# Designing a minibinder against a Microbulbifer GNAT acetyltransferase

This site on an acetyltransferase (GNAT) domain-containing protein from Microbulbifer poses a problem of mixed chemistry. Its largely helical surface places greasy and aromatic side chains beside charges of both signs, so a binder must cover the former while accommodating the latter. All structures and outcomes here are model predictions, and none is an experimental measurement.

Target sequence: MIRRLITSDAERLQRLWMDTFSQAHPSLPLCYWRARLPDLHRCWGEETVLVYCSGGTDRADGMIATSKGGELTCLFVARALQGTGAGSDLLSGVLGTQPWLSVCVLEENLGARYFFQRHGFREHERRYCPVARQDQLLMHRAGRRSNLRTRA

Starting minibinder, 85 residues: MSKVERVEEKAKEILKTVGENEELKSFLRVIITQAREFVEFYGDEGSDEEFKEFVIPMAEFNLKQTEDPKVKERKIALLEEALKD

Backbone model:
Amino acid sequence: MIRRLITSDAERLQRLWMDTFSQAHPSLPLCYWRARLPDLHRCWGEETVLVYCSGGTDRADGMIATSKGGELTCLFVARALQGTGAGSDLLSGVLGTQPWLSVCVLEENLGARYFFQRHGFREHERRYCPVARQDQLLMHRAGRRSNLRTRA
Amino acid sequence: MSKVERVEEKAKEILKTVGENEELKSFLRVIITQAREFVEFYGDEGSDEEFKEFVIPMAEFNLKQTEDPKVKERKIALLEEALKD
Repeated sequence: MIRRLITSDAERLQRLWMDTFSQAHPSLPLCYWRARLPDLHRCWGEETVLVYCSGGTDRADGMIATSKGGELTCLFVARALQGTGAGSDLLSGVLGTQPWLSVCVLEENLGARYFFQRHGFREHERRYCPVARQDQLLMHRAGRRSNLRTRA
Repeated sequence: MSKVERVEEKAKEILKTVGENEELKSFLRVIITQAREFVEFYGDEGSDEEFKEFVIPMAEFNLKQTEDPKVKERKIALLEEALKD
């Protein structure tokens, strides 16, 4: 169900990433996402990279990547699996060791914004992205912020 | 000659030098697969720098998963040779 990334996942994950991100962002053309494939490729080297495999298969149907600093740099699942809990399973796979996470989401990606909100993330900051012609939202998951600031 | 044809031609020559080492052959397949994927996403319009930036990341991931330093050194040399103009 959940496993570590292997090199043979790249071909399918690249196609799924293109498909899911272009579908989630109707205002951005396919060429915008082709130019961002290097963002996915940088995720290969992140501190934690987990893959979702459906139905007892070894086929990669989703991916999550988190950096050493607690940034969720990538999360997507095949469109057929959206709404089935696959994204929640991937997120649960990293929250056990990284309870505090941040994520950046473009304003128009309503599905991702709702998904993260229901998992305890809240908007912290907005910044206009001229290339995407919309706001980028920085969202943080609630939890203990700093060892120096203790909350009961 | 297209970027993918050049890489495939070089990979065939390199395969003659690695013999039956399955780990090195699998590594070369990673390079070839990414080269083919580049053409699927960009056609023939991408630059040589964009091509290398597309192919190298998964090769680097494979290198990070390689425990034997002698095998890692051989993979680095193979990657450099496969991508050389």

The binder engages through helices 2 and 3. On helix 2, its Phe41 lies against target Gln14, Arg15, Met18 and Leu37, and its Glu37 sits between target Glu11 and Arg15. Helix 3 runs from target His41 past Trp44 to the Leu5–Thr7 segment. Each step modifies the parent sequence, the leading design at that point, and is compared with it.

## Helix 3 and the adjoining loop

Step 1 tests V4A/M58V/F61L/Q65E, which is classified as affinity-enhancing in the prediction. Binder Gln65 has no steady contact, whereas Glu65 rests against target Ile6 and Thr7 and hydrogen-bonds to Thr7, including its backbone. The smaller binder Val58 keeps target Ala10 and Trp44, and Leu61 keeps target Leu5 and Thr7. Binder position 4 stays out of contact. Elsewhere, binder Glu45 gains a salt bridge to target Arg34, and binder Asn62 a backbone hydrogen bond to target Thr7. The polar contacts plausibly help, but no substitution is isolated. All four enter the parent sequence.

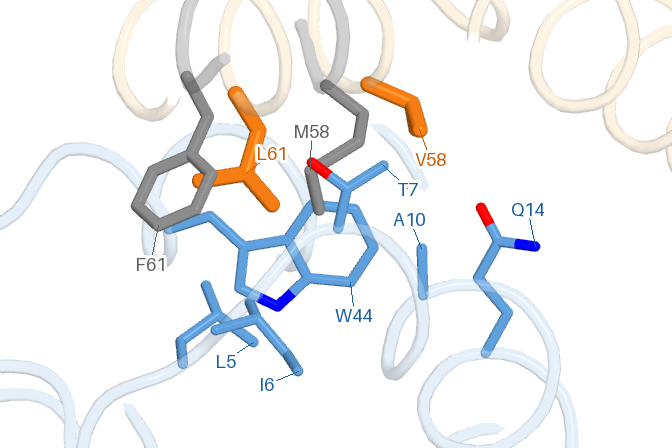
F61L and M58V near target Leu5, Thr7, Ala10 and Trp44, with old side chains gray, new ones orange and target residues blue. The close-ups each come from a single predicted structure, whose polar contacts are dashed; the text follows the consensus of the predictions, so the two can differ.

Carrying F54S, in step 2, the binder is predicted to be severely impaired in binding. Its Phe54 covers target Leu37 and His41, while Ser54 only grazes target Cys31 and Ala35 in a different pose. The ring appears to help position this parent sequence, which is retained.

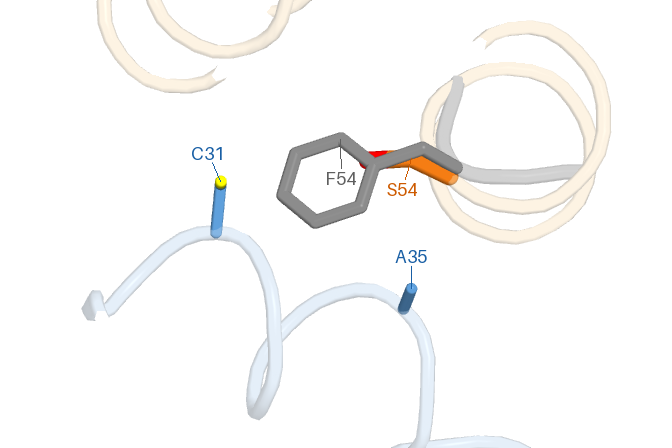
F54S with target Cys31 and Ala35, the old binder laid onto the new pose.

In step 3, the E53V/L61T variant performs far worse than the parent sequence in the model and is dropped. The binder docks differently. Its position 53 moves from the fringe of target Pro38 and His41 onto Val131, and Thr61 gives up target Leu5 and Thr7 to brush Pro38 and His41. A short, polar threonine may replace leucine poorly.

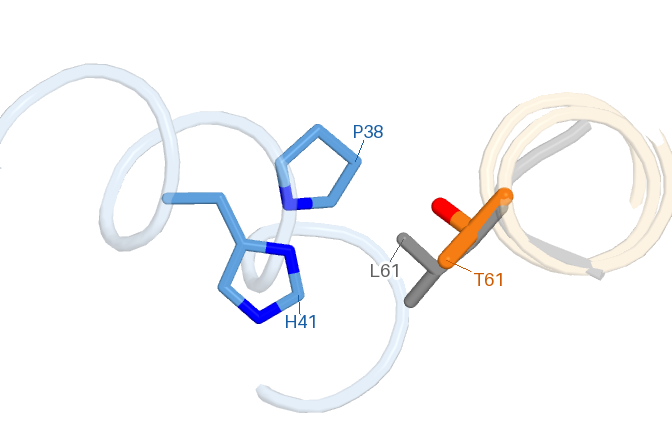
L61T with target Pro38 and His41, the old binder laid onto the new pose.

For E45H/N62D, in step 4, the model expects binding to fall sharply. Binder His45 loses the salt bridge to target Arg34. Binder Asp62 keeps the backbone hydrogen bond to target Thr7, but neither it nor binder Glu65 packs there any longer. Either loss could matter, and the pair is discarded.

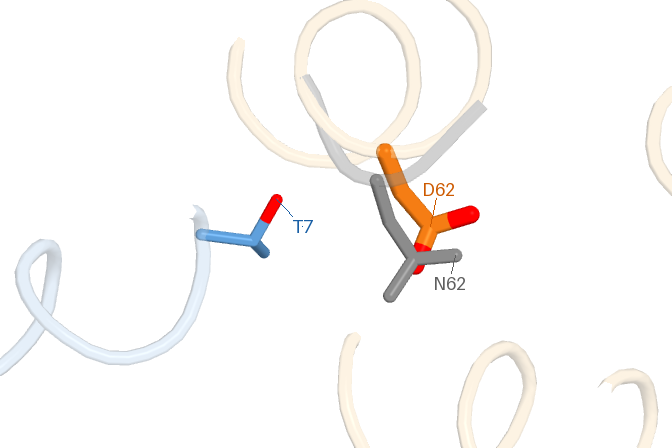
N62D beside target Thr7.

## The central aromatics and their neighbours

Step 5, F41W/E53L/F54S/E65K, is computed to be strongly affinity-reducing, with no reliable pose. Tryptophan may crowd the target surface around Met18 that binder Phe41 fits, and lysine cannot accept hydrogen bonds from target Thr7 as binder Glu65 can. F54S is also damaging alone in this background. The parent sequence stands.

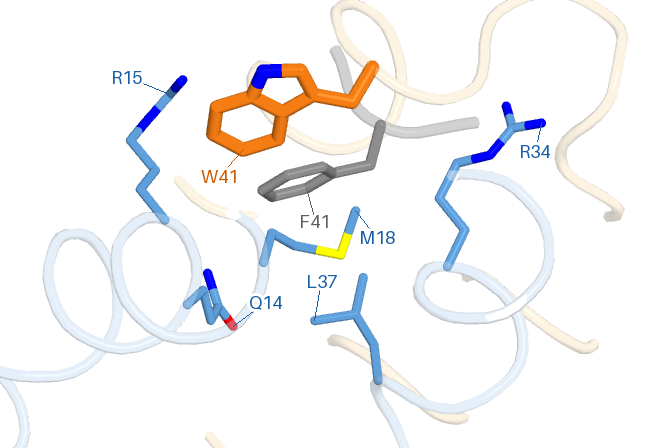
F41W near target Gln14, Arg15, Met18, Arg34 and Leu37, the variant laid onto the earlier pose.

With P57A, in step 6, predicted binding is greatly impaired. Binder Pro57 rests on target His41, but Ala57 finds no steady partner and the pose shifts. Binder Thr33, Phe41 and Glu45 lose their respective contacts with target Glu11, Arg15 and Arg34. In this background a small change seems to unsettle the whole interface, and it is not kept.

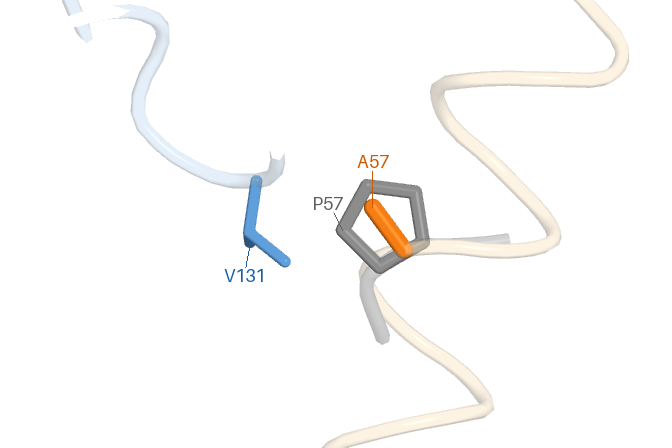
P57A with target Val131, the old binder laid onto the new pose.

The E40Q/E53N/F54L/V58K variant of step 7 fares far worse in the model than the parent sequence and is set aside. No dependable pose emerges. Binder positions 40 and 53 are peripheral in the parent sequence, so likelier causes are the lost ring against target His41 and the charged lysine where binder Val58 meets target Ala10 and Trp44.

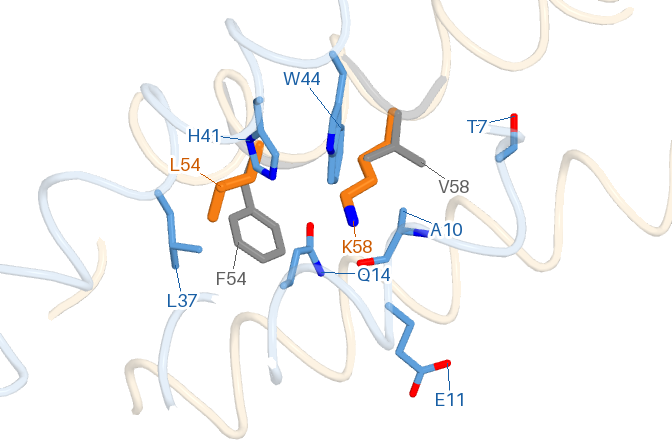
V58K and F54L near target Ala10, Leu37, His41 and Trp44, the variant laid onto the earlier pose.

For E37Y/E53K/L61I/N62H, in step 8, binding is expected to drop steeply, and the model cannot place the binder with confidence. Tyrosine cannot reproduce the salt bridge from binder Glu37 to target Arg15, and two binder residues touching target Thr7 change shape at once. The causes cannot be separated, and nothing carries forward.

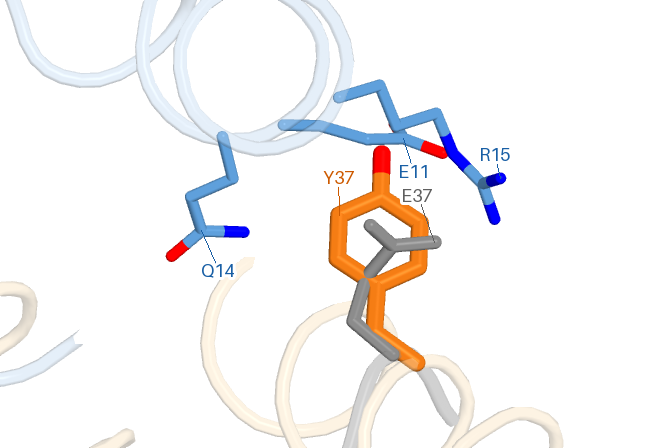
E37Y near target Glu11, Gln14 and Arg15, the variant laid onto the earlier pose.

Step 9 tests F41I/E65I, predicted to be strongly affinity-reducing, again without a trustworthy pose. Isoleucine lacks both the broad face that binder Phe41 presents around target Met18 and the carboxylate that binder Glu65 offers target Thr7. Hydrophobicity alone seems insufficient at one or both positions, so the parent sequence stays.

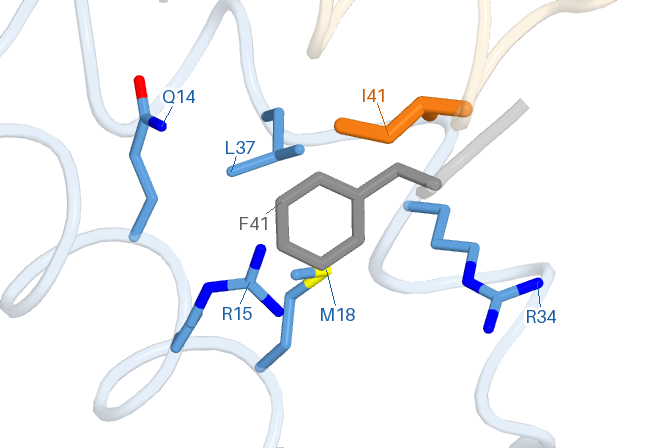
F41I near target Gln14, Arg15, Met18, Arg34 and Leu37.

Carrying L61Q/N62F, in step 10, the binder is modelled as badly impaired, and its placement is uncertain. The pair puts a polar amide where binder Leu61 meets target Leu5, and a bulky ring where binder Asn62 lies against target Thr7. This reversal of polarity probably suits neither neighbourhood, and it is rejected.

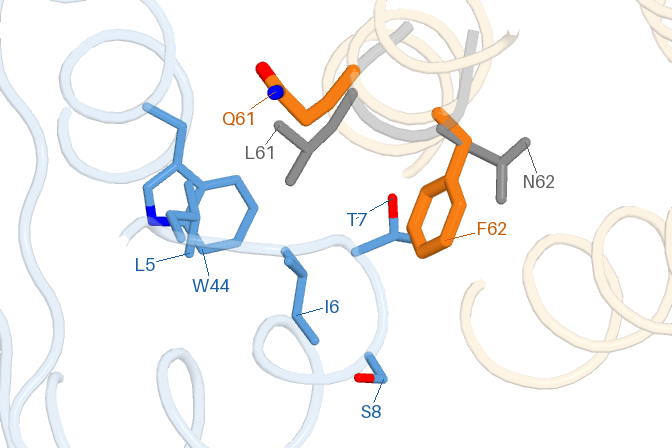
L61Q and N62F near target Leu5, Ile6, Thr7, Ser8 and Trp44, the variant laid onto the earlier pose.

## The surfaces around target Gln14 and Trp44

In step 11, the E37L/F54S variant is predicted to perform better than the parent sequence, and replaces it. Binder Glu37 pairs with target Arg15 but also lies near the like charge of target Glu11. Leucine removes that conflict and lies along target Glu11, Gln14 and Arg15, while binder Glu40 takes over the salt bridge. Binder Leu61 gains target Trp44, although binder Tyr42 loses target Leu37 and binder Ser54 only skims target His41. Since F54S alone is harmful in step 2, E37L plausibly compensates, but it is never tested alone.

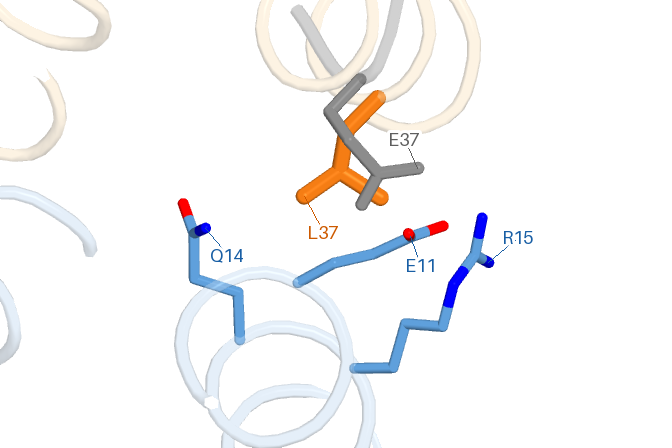
E37L against target Glu11, Gln14 and Arg15.

For L61G/E65A, in step 12, the model expects a large fall in binding and settles on no convincing pose. Glycine removes the binder side chain covering target Leu5 and Trp44 and may loosen helix 3, while alanine cannot make the side-chain hydrogen bonds to target Thr7. Neither is adopted.

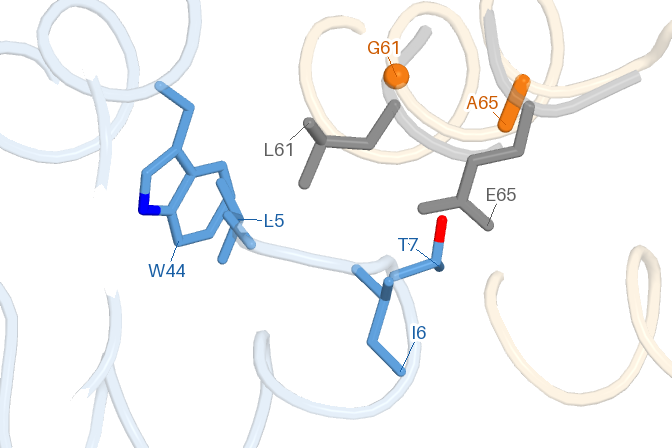
E65A and L61G near target Leu5, Ile6, Thr7 and Trp44, the variant laid onto the earlier pose.

Step 13 returns to P57A, now classified by the model as affinity-enhancing, and it joins the parent sequence. Binder Ala57 touches target His41 just as proline does, so the contacts do not explain the gain. Alanine generally suits a helix better, but the contrast with step 6 suggests that any benefit depends on the E37L/F54S background.

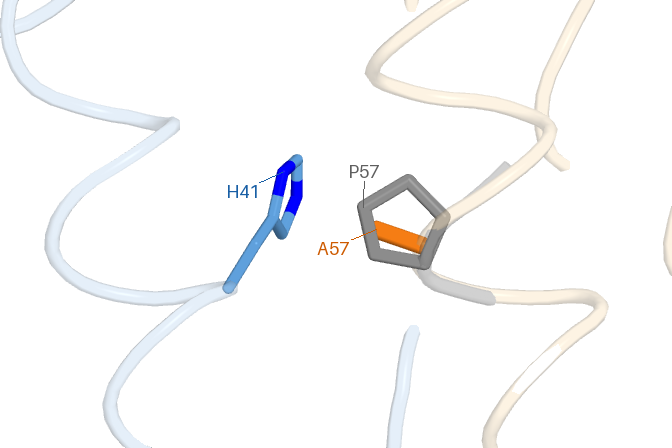
P57A against target His41.

With L37Y/L61I, in step 14, computed binding is heavily impaired. Binder Ile61 adds target Ile6 and Thr7 to its neighbours, binder Val58 picks up target Ala10, and binder Phe41 now packs on target Arg34. However, binder Tyr37 and Thr33 no longer touch target Glu11, and binder Phe41 loses target Gln14 and Arg15. The bulky tyrosine may disturb the seating of helix 2, outweighing the additions. The parent sequence is kept.

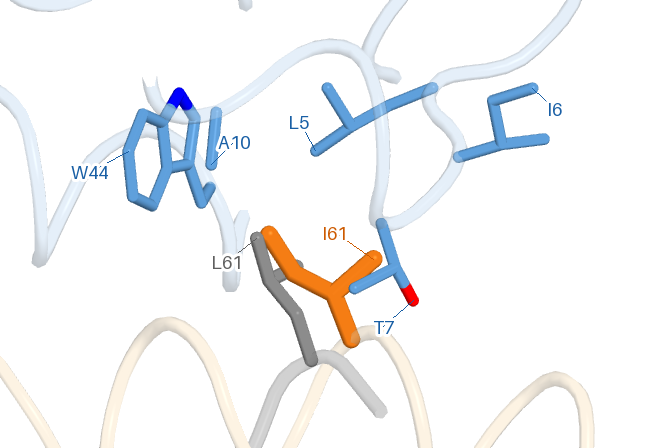
L61I near target Leu5, Ile6, Thr7, Ala10 and Trp44.

## The rim and the flanks of helix 2

The K64R variant of step 15 performs about on par with the parent sequence in the prediction. Binder Lys64 is only marginally in contact with target Trp44 and Gly45, while arginine hydrogen-bonds to the Trp44 backbone. Such a bond at the rim may do little more than replace one to water, and lysine remains.

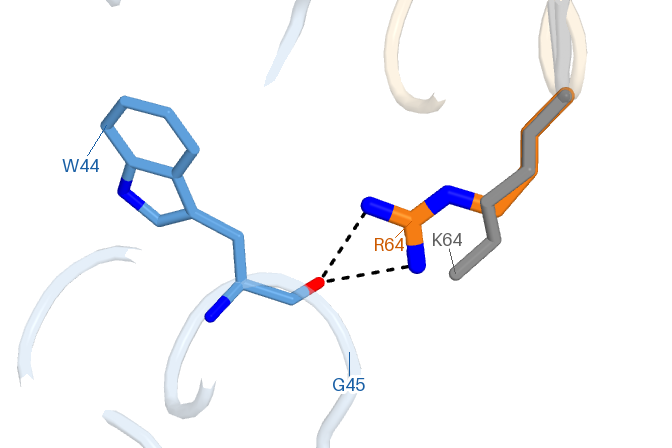
K64R beside target Trp44 and Gly45.

For V30Y/L37F/A57L/L61S, in step 16, the model expects binding to fall a long way and offers no credible pose. Larger side chains replace binder Val30 at target Thr7, binder Leu37 along target Gln14 and binder Ala57 at target His41, while serine withdraws cover from target Leu5 and Trp44. Crowding and lost packing may both contribute, and the set is abandoned.

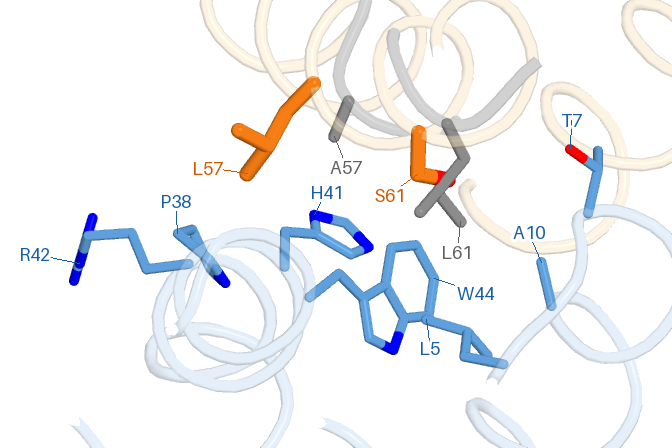
L61S and A57L near target Leu5, Pro38, His41 and Trp44, the variant laid onto the earlier pose.

Step 17, E40K/K64Q, is modelled as strongly affinity-reducing, with the docking unresolved. Binder position 64 contributes little contact, so suspicion falls on Lys40, which puts a positive charge in place of the salt bridge to target Arg15. The parent sequence is unchanged.

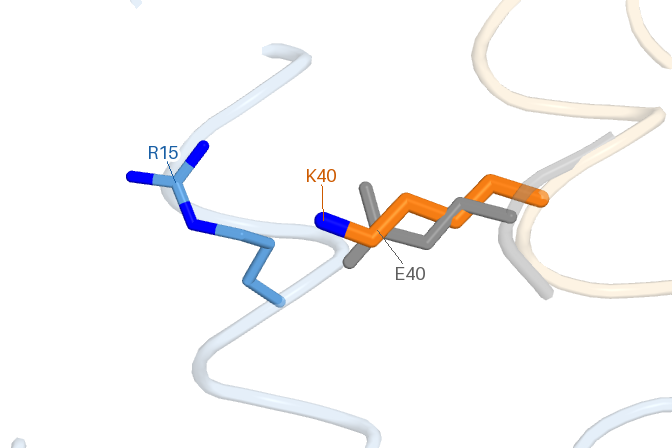
E40K near target Arg15, the variant laid onto the earlier pose.

Carrying T33H, in step 18, the binder is predicted to be impaired in binding. Its Thr33 packs against target Glu11, whereas histidine hydrogen-bonds to it, and binder Val58 gains target Ala10. These contacts do not readily account for the decline, though the compact threonine may simply fit better. It is retained.

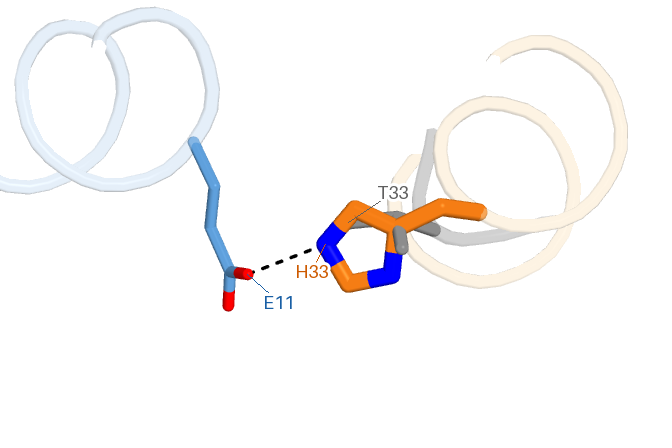
T33H beside target Glu11.

In step 19, the E40R variant performs far worse than the parent sequence in the model and is not taken up. The salt bridge from binder Glu40 to target Arg15 becomes a close approach of like charges. This single substitution supports the electrostatic reading of step 17.

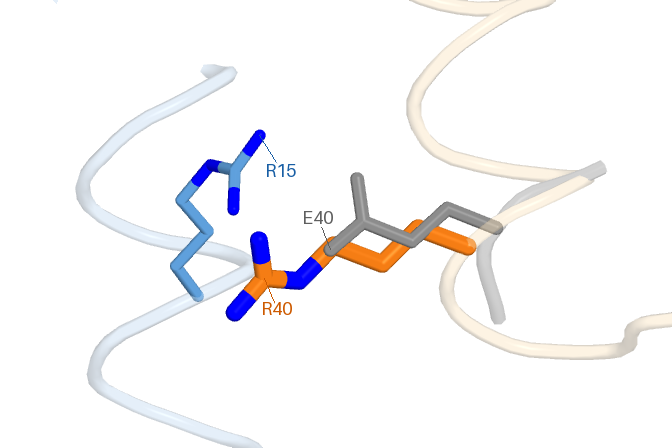
E40R beside target Arg15.

## What the target asks of a binder

The best design is the product of step 13, carrying V4A/E37L/F54S/P57A/M58V/F61L/Q65E. It has a confidently modelled interface and is predicted to bind far better than the starting design.

Final sequence: MSKAERVEEKAKEILKTVGENEELKSFLRVIITQARLFVEFYGDEGSDEEFKESVIAVAELNLKETEDPKVKERKIALLEEALKD

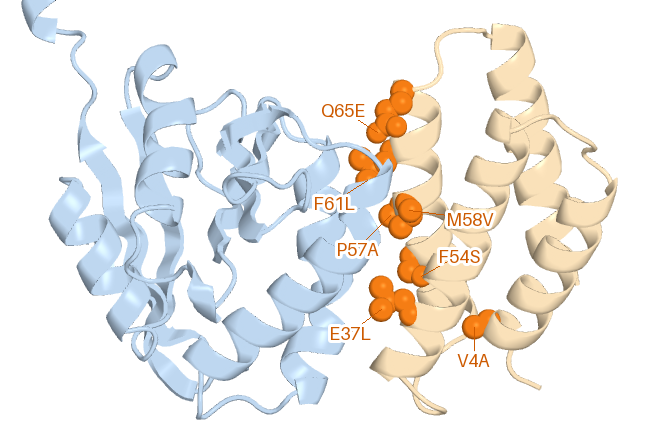
The final complex, with the target pale blue, the binder pale orange and side chains that differ from the start as orange spheres.

On binder helix 2, the predictions favor Phe41 over the target surface around Met18, neutral Leu37 between target Glu11 and Arg15, and compact Thr33 against target Glu11. Binder Gln34 hydrogen-bonds to target Gln14, and binder Tyr42 to the backbone of target Arg34. Acidic side chains suit binder positions 40 and 45, facing target Arg15 and Arg34, with the clearest evidence at 40.

On binder helix 3, they favor modest hydrophobic side chains: Ala57 at target His41, Val58 at target Trp44 and Leu61 across target Leu5 and Trp44. Binder Asn62 and Glu65 supply hydrogen bonds to target Thr7.

The predictions argue against positive charge at binder position 40 and, less directly because these changes come in combinations, against aromatics at 37, polar or tiny residues at 61, and replacing Phe41 or Glu65. An added hydrogen bond does not guarantee a predicted gain, and binder Ser54 and Ala57 are favored only in the company of the substitutions around them.